Engineer: The target is a bacterial DUF503 domain-containing protein.

Target sequence: MRIAAITFRLHAPWVHSLKEKRMIVKSIIGKLQSRFHVSAAEIDEQDTHQIIVVGVAAIVPHNAQADSLMDKISRFVEENCEAEIIDEEREVR

Starting binder: RRRRSMRRRRALLLLYLRAAIRQHPEFDQEELERMARAVESGELSEEEIDRMFDEFVEMVERA

Backbone model:
């Protein structure tokens, strides 16, 4: 099998506290885990309230399924997260 | 500098281990949970994290 991983860098310019940030992070992580049955977590920039770095990981049979899943996840984040995607890194191992 | 890189690498390894735990009950769940707890403890060295990362990737490739 292969590991499919996406790292999103999100920008939420209206966020002025870590409490507001944690609400956004918890929301998108919960939605990702529920919709796709994937692992998701904040993996960096925990101290920067307007920047959110979320990792998403899944283990899939082949590269084609990894690419398809990552496309679906990317569209889902764009449609279901108020924070703007400013960078996206993909990896298949 | 190294600390930030190591923190992200540790977070990624934990993310991968949790993906295996969640998606693949056919994998050795006790072993995966022990690995995840070890990573969460913060007690693993950089070398031990890298070795665990390589071992996990190899396990997935063989599955």
């Amino acid at each position: 099998m292969r590991i499919a991983a996406i790292t999103f860098r999100l920008h939420a310019p209206w966020v002025h506290s870590l409490k507001e940030k944690r609400m956004i992070v918890k929301s998108i992580i919960g939605k990702l885990q529920s919709r796709f049955h994937v692992s998701a977590a904040e993996i960096d920039e925990q101290d920067t309230h307007q920047i959110i770095v979320v990792g998403v990981a899944a283990i899939v049979p082949h590269n084609a399924q990894a690419d398809s899943l990552m496309d679906k996840i990317s569209r889902f984040v764009e449609e279901n997260c108020e924070a703007e995607i400013i960078d996206e890194e993909r990896e298949v191992r | 500098r190294r600390r930030r890189s190591m923190r992200r690498r540790r977070a990624l390894l934990l993310l991968y281990l949790r993906a295996a735990i969640r998606q693949h009950p056919e994998f050795d769940q006790e072993e995966l949970e022990r690995m995840a707890r070890a990573v969460e403890s913060g007690e693993l060295s950089e070398e031990e994290i890298d070795r665990m990362f390589d071992e996990f990737v190899e396990m997935v490739e063989r599955a």

Analyst: Every structure and binding effect we discuss is a computational prediction, not a measurement.

Engineer: What does L15→Q + R22→W do to the binder? In its first helix, L15 lies against target strand residues S39, A40, A41, G55, V56 and A57. R22 touches target H37 and V38 and hydrogen-bonds to the Q33 backbone.

Analyst: Predicted affinity falls, so the starting design remains the running best. Q15 hydrogen-bonds to target S39 and A40 but packs only against A41. W22 touches and hydrogen-bonds to target H37, giving up Q33 and V38. Glutamine probably suits this largely nonpolar patch less well than leucine, though either mutation could be responsible.

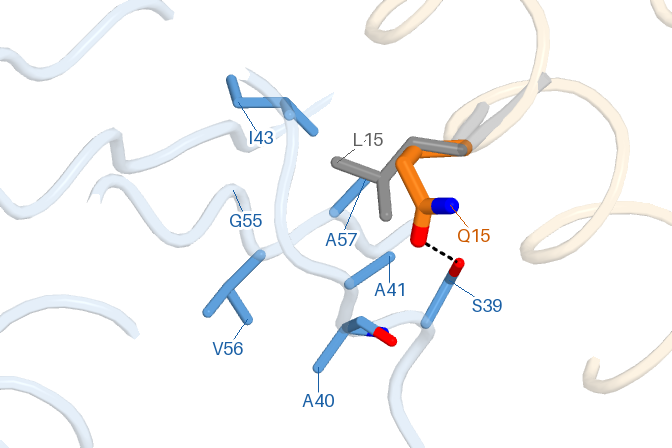
Binder L15→Q near target A41 and A57, with the old side chain gray, the new one orange and target residues blue. Throughout, dashed lines are the polar contacts of just the one model drawn; some don't hold up in repeat predictions, and the text doesn't count them.

Engineer: What about R8→K + Q23→I, also in the first helix? R8 forms salt bridges with target D44 and E89. Q23 touches target A58 and hydrogen-bonds to the H37 and I59 backbones.

Analyst: This mutant is expected to be a weaker binder. K8 keeps only the bridge to target E89, while I23 rests on target H37 and V38. Isoleucine's side chain cannot replace glutamine's hydrogen bonds and may fit awkwardly here, but neither mutation is isolated.

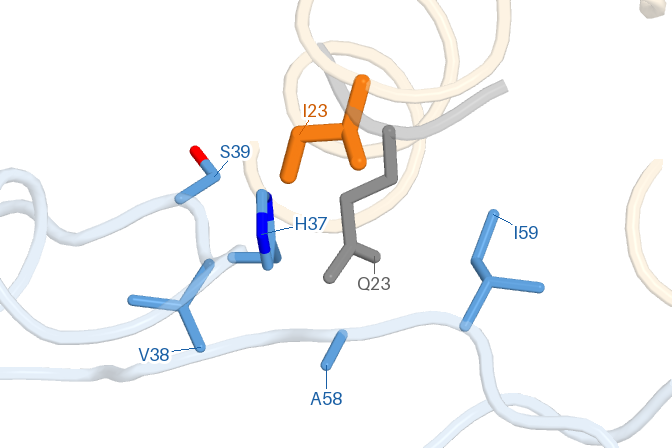
Binder Q23→I beside target H37, V38, A58 and I59.

Engineer: And F56→A? This ring in the binder's third helix sits against target I3 and I59.

Analyst: Predicted affinity falls sharply. A56 only grazes target I3, and binder L15 and A19 lose contact with target A57. The ring likely fills hydrophobic space over the isoleucines and helps position the first helix.

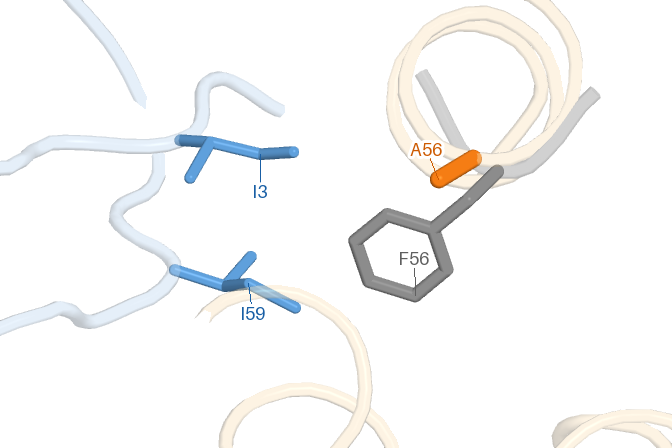
Binder F56→A with target I3 and I59.

Engineer: How does L12→H + A20→Q fare? In the first helix, L12 rests against target I43, while A20 hardly reaches target I59.

Analyst: The pair is predicted to weaken binding greatly. No reliable bound arrangement emerges, so the new contacts are unknown. Placing polar groups beside the target's isoleucines may be costly, but the two effects cannot be separated.

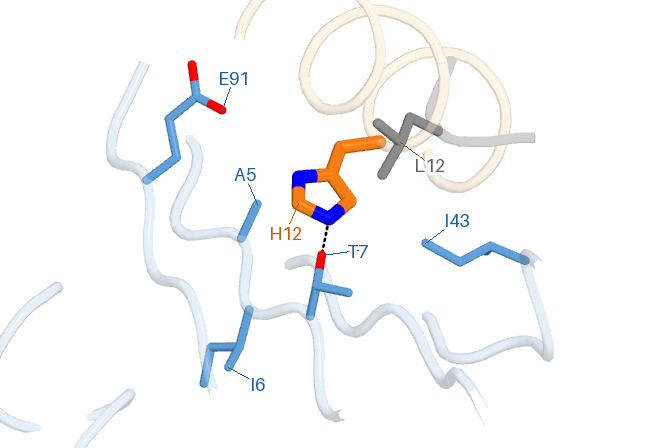
Binder L12→H near target A5, T7, I43 and E91.

Engineer: Suppose the binder's ring over target I3 and I59 becomes leucine, F56→L?

Analyst: Predicted affinity falls, though less than with alanine. L56 packs against target I3 but not I59, and binder R22 and Q23 lose hydrogen bonds to the target backbone. The order of phenylalanine, leucine and alanine suggests that this site needs enough hydrophobic bulk to span both isoleucines.

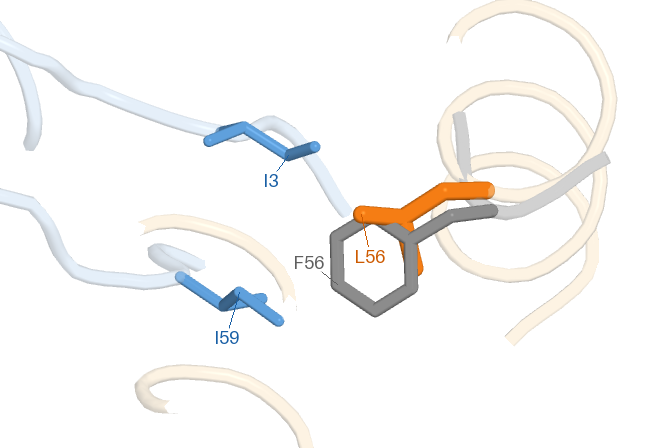
Binder F56→L with target I3 and I59.

Engineer: What happens with R8→I + L15→R? R8 pairs with target D44 and E89, and L15 covers the target strands around A41 and A57.

Analyst: A much weaker binder is expected, and its placement is too uncertain to describe contacts. Burying a long, charged arginine on that nonpolar surface is a plausible cause, although I8 could contribute.

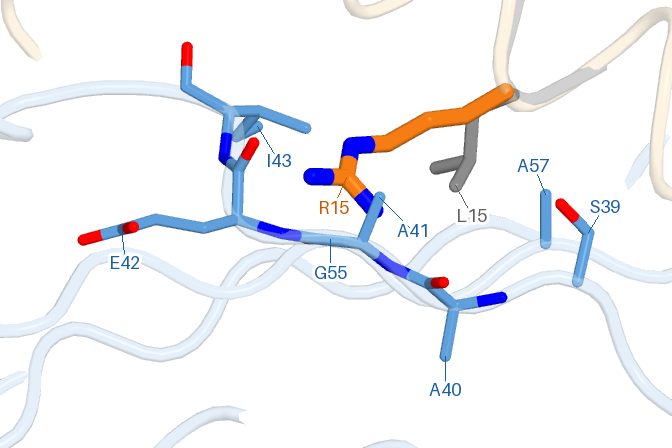
Binder L15→R, superimposed on the earlier design's pose, near target S39, A41, G55 and A57.

Engineer: Consider R8→Y + R18→Q. R8 has those salt bridges, while R18, further along the helix, just brushes target S39.

Analyst: Predicted affinity is essentially unchanged, so neither mutation is kept. Y8 lies against target I43 and D44, and Q18 still only brushes S39. The new packing may offset the lost bridges, or those bridges may be worth little.

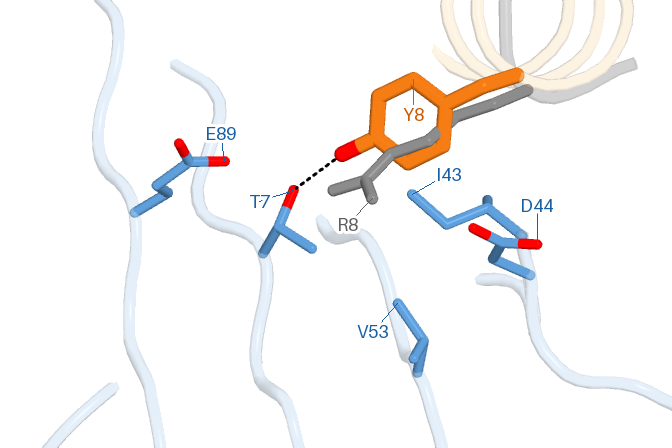
Binder R8→Y beside target I43, D44 and E89.

Engineer: And R18→Q + Q23→N? R18 skims target S39, and Q23 links the backbones of target H37 and I59.

Analyst: Expected binding stays about level, and the running best stands. Q18 remains marginal. N23 touches target H37 without glutamine's hydrogen bonds, perhaps because it is shorter. Binder Y16 gains a hydrogen bond to the target A5 backbone, which might compensate.

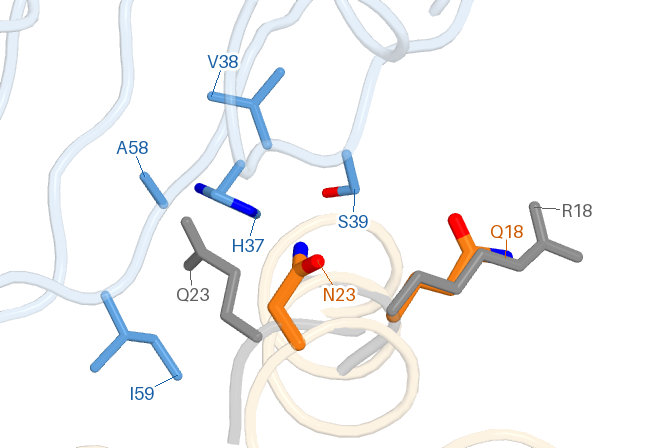
Binder R18→Q + Q23→N near target H37, S39 and I59.

Engineer: What does Y16→F do? This first-helix tyrosine contacts target I3, A5 and A57.

Analyst: It is predicted to weaken binding. F16 retains those contacts and adds target A4, so local packing does not explain the result. Binder R22 and Q23 lose their hydrogen bonds to the target Q33 and H37 backbones, hinting that the hydroxyl influences how the helix sits.

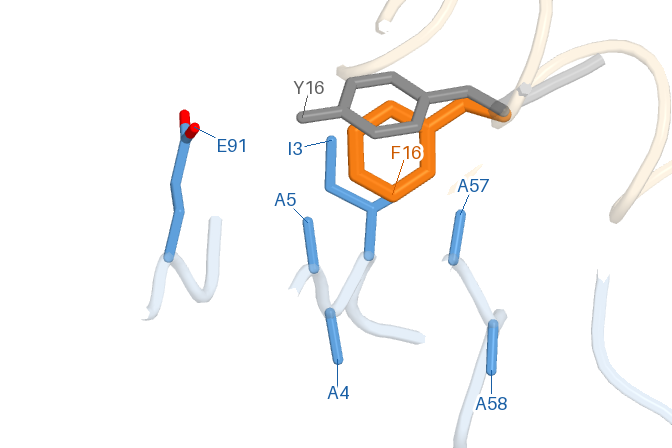
Binder Y16→F with target I3, A4, A5 and A57.

Engineer: How about F27→I? F27 is in a binder loop and only lightly touches target M1 and I59.

Analyst: There is a large fall in predicted affinity. I27 makes no consistent target contact. Binder F56 also leaves target I59, while binder Q23 and V60 lose hydrogen bonds to target H37 and M1, respectively. The ring may support the interface from within the binder.

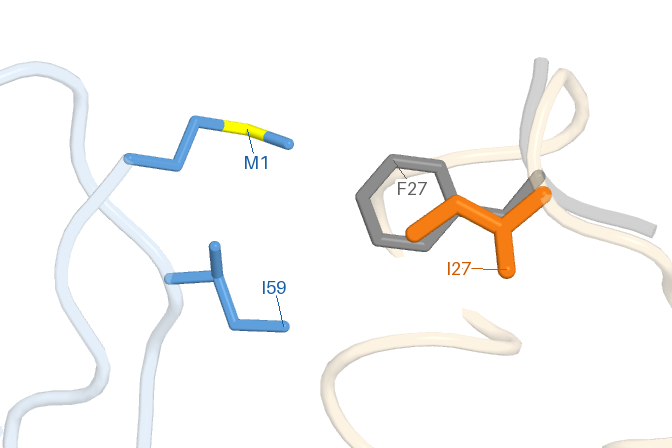
Binder F27→I near target M1 and I59.

Engineer: Take R22→Q + E43→K. R22 meets target Q33, H37 and V38, while binder E43 sits in a loop without lasting target contact.

Analyst: Predicted affinity hardly moves, and the pair is left behind. Q22 touches only target H37, and K43 stays unengaged. Binder Q23 gains a hydrogen bond to the target A57 backbone. The arginine's extra contacts seem either modest in value or compensated here.

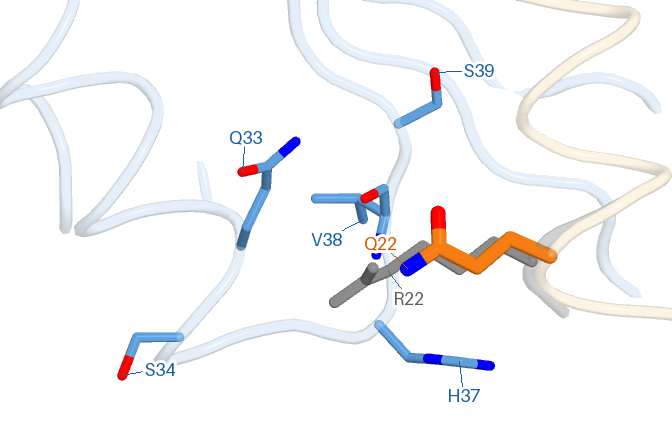
Binder R22→Q beside target Q33, H37 and V38.

Engineer: What if R8→D reverses the charge that pairs with target D44 and E89?

Analyst: Binding is predicted to stay much the same, so the starting design is still the running best. D8 loses the bridges and puts a negative charge near target D44. The bridges probably bring little net benefit, perhaps because R8 also sits close to the binder's own positive R9.

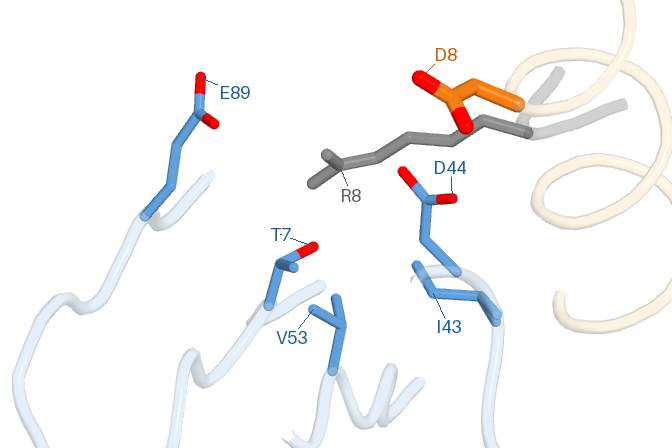
Binder R8→D near target I43, D44 and E89.

Engineer: What comes of F27→Y, adding a hydroxyl to the loop ring that skims target M1 and I59?

Analyst: A weaker binder is expected, though the drop is smaller than with isoleucine. Y27 still skims both residues, but binder Q23 loses its hydrogen bond to target H37, and binder H24 leaves target M1. Keeping the ring may preserve some support, while the hydroxyl seems to disturb its neighbors.

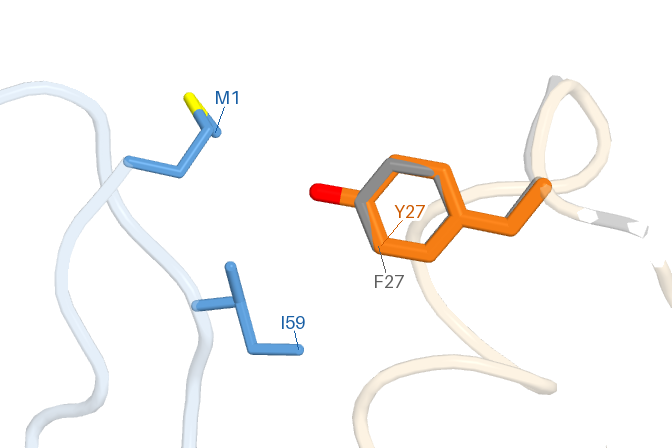
Binder F27→Y near target M1 and I59.

Engineer: How does L15→A + Q23→H fare? L15 spans the target patch around A41 and A57, and Q23 hydrogen-bonds to target H37 and I59.

Analyst: Predicted affinity falls steeply. A15 keeps the backbone hydrogen bond to target S39 but none of leucine's packing. H23 lies against target H37 and V38, hydrogen-bonding to the V38 backbone. Leaving the patch uncovered is the likelier cause, though H23 may contribute.

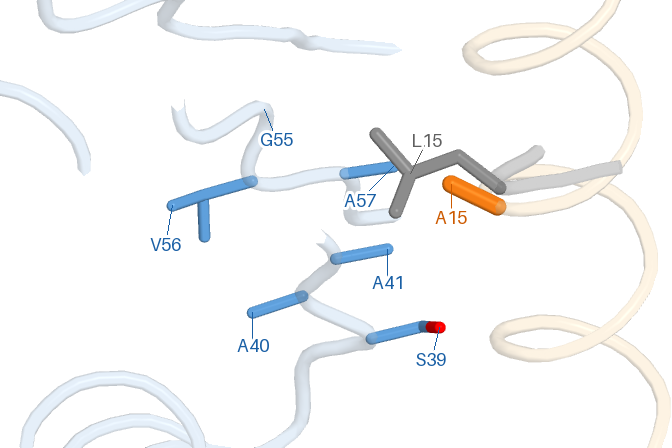
Binder L15→A with target S39, A41, G55 and A57.

Engineer: And R8→L, replacing the arginine that pairs with target D44 and E89?

Analyst: Predicted affinity rises, and this mutant becomes the running best. L8 settles against target I43, which binder A11 and L12 also touch. Extending that hydrophobic cluster likely pays more than pairing charges. Tyrosine reaches I43 without a gain in its double mutant, so leucine's shape may matter too.

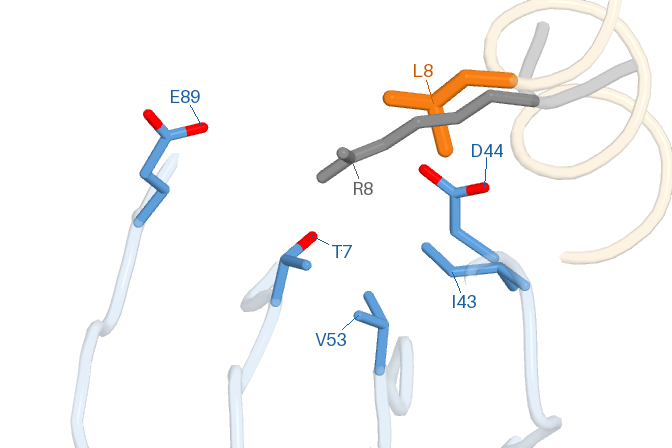
Binder R8→L near target I43, D44 and E89.

Engineer: With L8 in place, what does R2→A do? Binder R2 lies in the opening loop and makes no regular target contact.

Analyst: Predicted affinity holds about steady, and the mutation is not kept. A2 does not engage the target either, so this position probably contributes little.

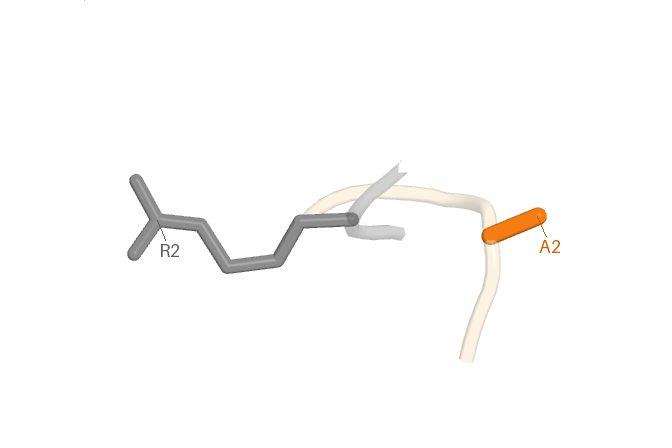
Binder R2→A, with the old binder superimposed on the new pose and no target residue close enough to show.

Engineer: What about A11→K + F53→D? A11, in the first helix, touches target I43, and F53, in the third, lies against target R93.

Analyst: The pair is predicted to strengthen binding, and both mutations join L8 in the running best. K11 still packs against target I43, D53 forms a salt bridge with target R93, and binder Y16 now touches R93 too. Aspartate may complement that arginine better than a ring, and lysine's long chain may cover more of I43, but neither mutation can be credited alone.

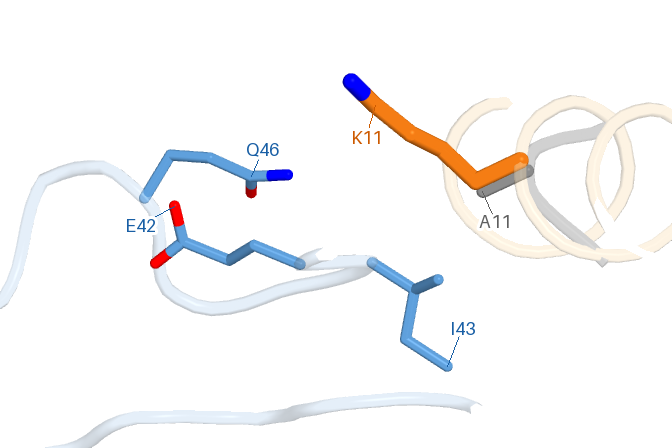
Binder A11→K beside target E42, I43 and Q46.

Engineer: And A19→F + V57→D? Binder A19, in the first helix, rests on target A57, while binder V57, in the third, grazes target I3 and R93.

Analyst: This mutant is expected to be a far weaker binder. F19 touches target V38, S39, A57, A58 and I59, and binder D57 forms a salt bridge with target R93. However, binder L15 loses its hydrogen bond to target S39 and its packing against A41, and binder R22 loses its bond to target Q33. The bulky ring may wedge the helix out of place, though D57 could share the blame.

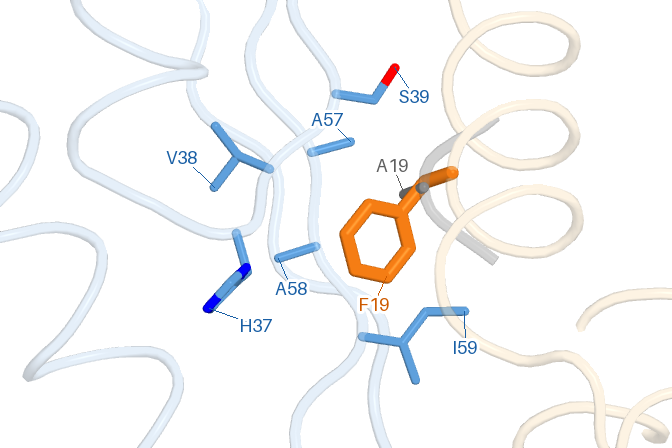
Binder A19→F near target V38, S39, A57 and I59.

Engineer: Which design is best overall?

Analyst: The one carrying R8→L + A11→K + F53→D, which has a confidently modelled interface and is predicted to bind more strongly than the start.

Final binder: RRRRSMRLRRKLLLLYLRAAIRQHPEFDQEELERMARAVESGELSEEEIDRMDDEFVEMVERA

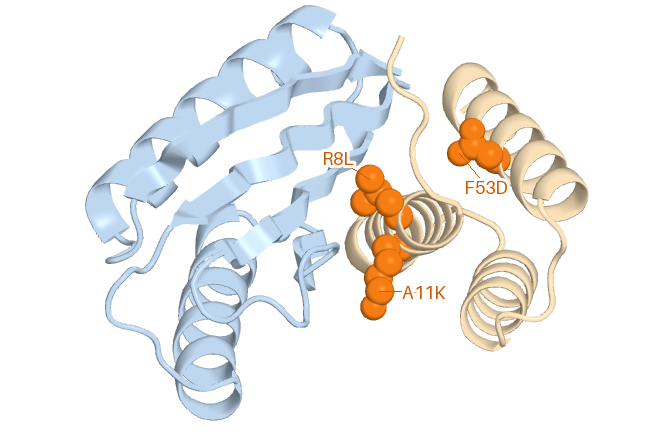
The final complex, with the target pale blue, the binder pale orange and side chains that differ from the start as orange spheres.

Engineer: What does this target want from a binder?

Analyst: The predictions favor well-fitted hydrophobic cover of its strands: binder L15 over target A41 and A57, binder Y16 with its hydroxyl near target I3 and A5, and binder F56 across target I3 and I59, apparently supported by binder F27. Binder H24 and V60 also meet target M1 and I59, but their importance is untested. Beside target I43, the predictions favor leucine at binder position 8, alongside L12. They also favor binder K11 together with D53, which pairs with target R93. Binder positions 2, 18, 22, 23 and 43 tolerate some changes.

They disfavor shrinking F56 or replacing F27 with isoleucine or tyrosine. Judging only from double mutants, they also argue against polar residues at binder positions 12 and 15, a small one at 15, and a bulky one at 19, however many contacts it adds.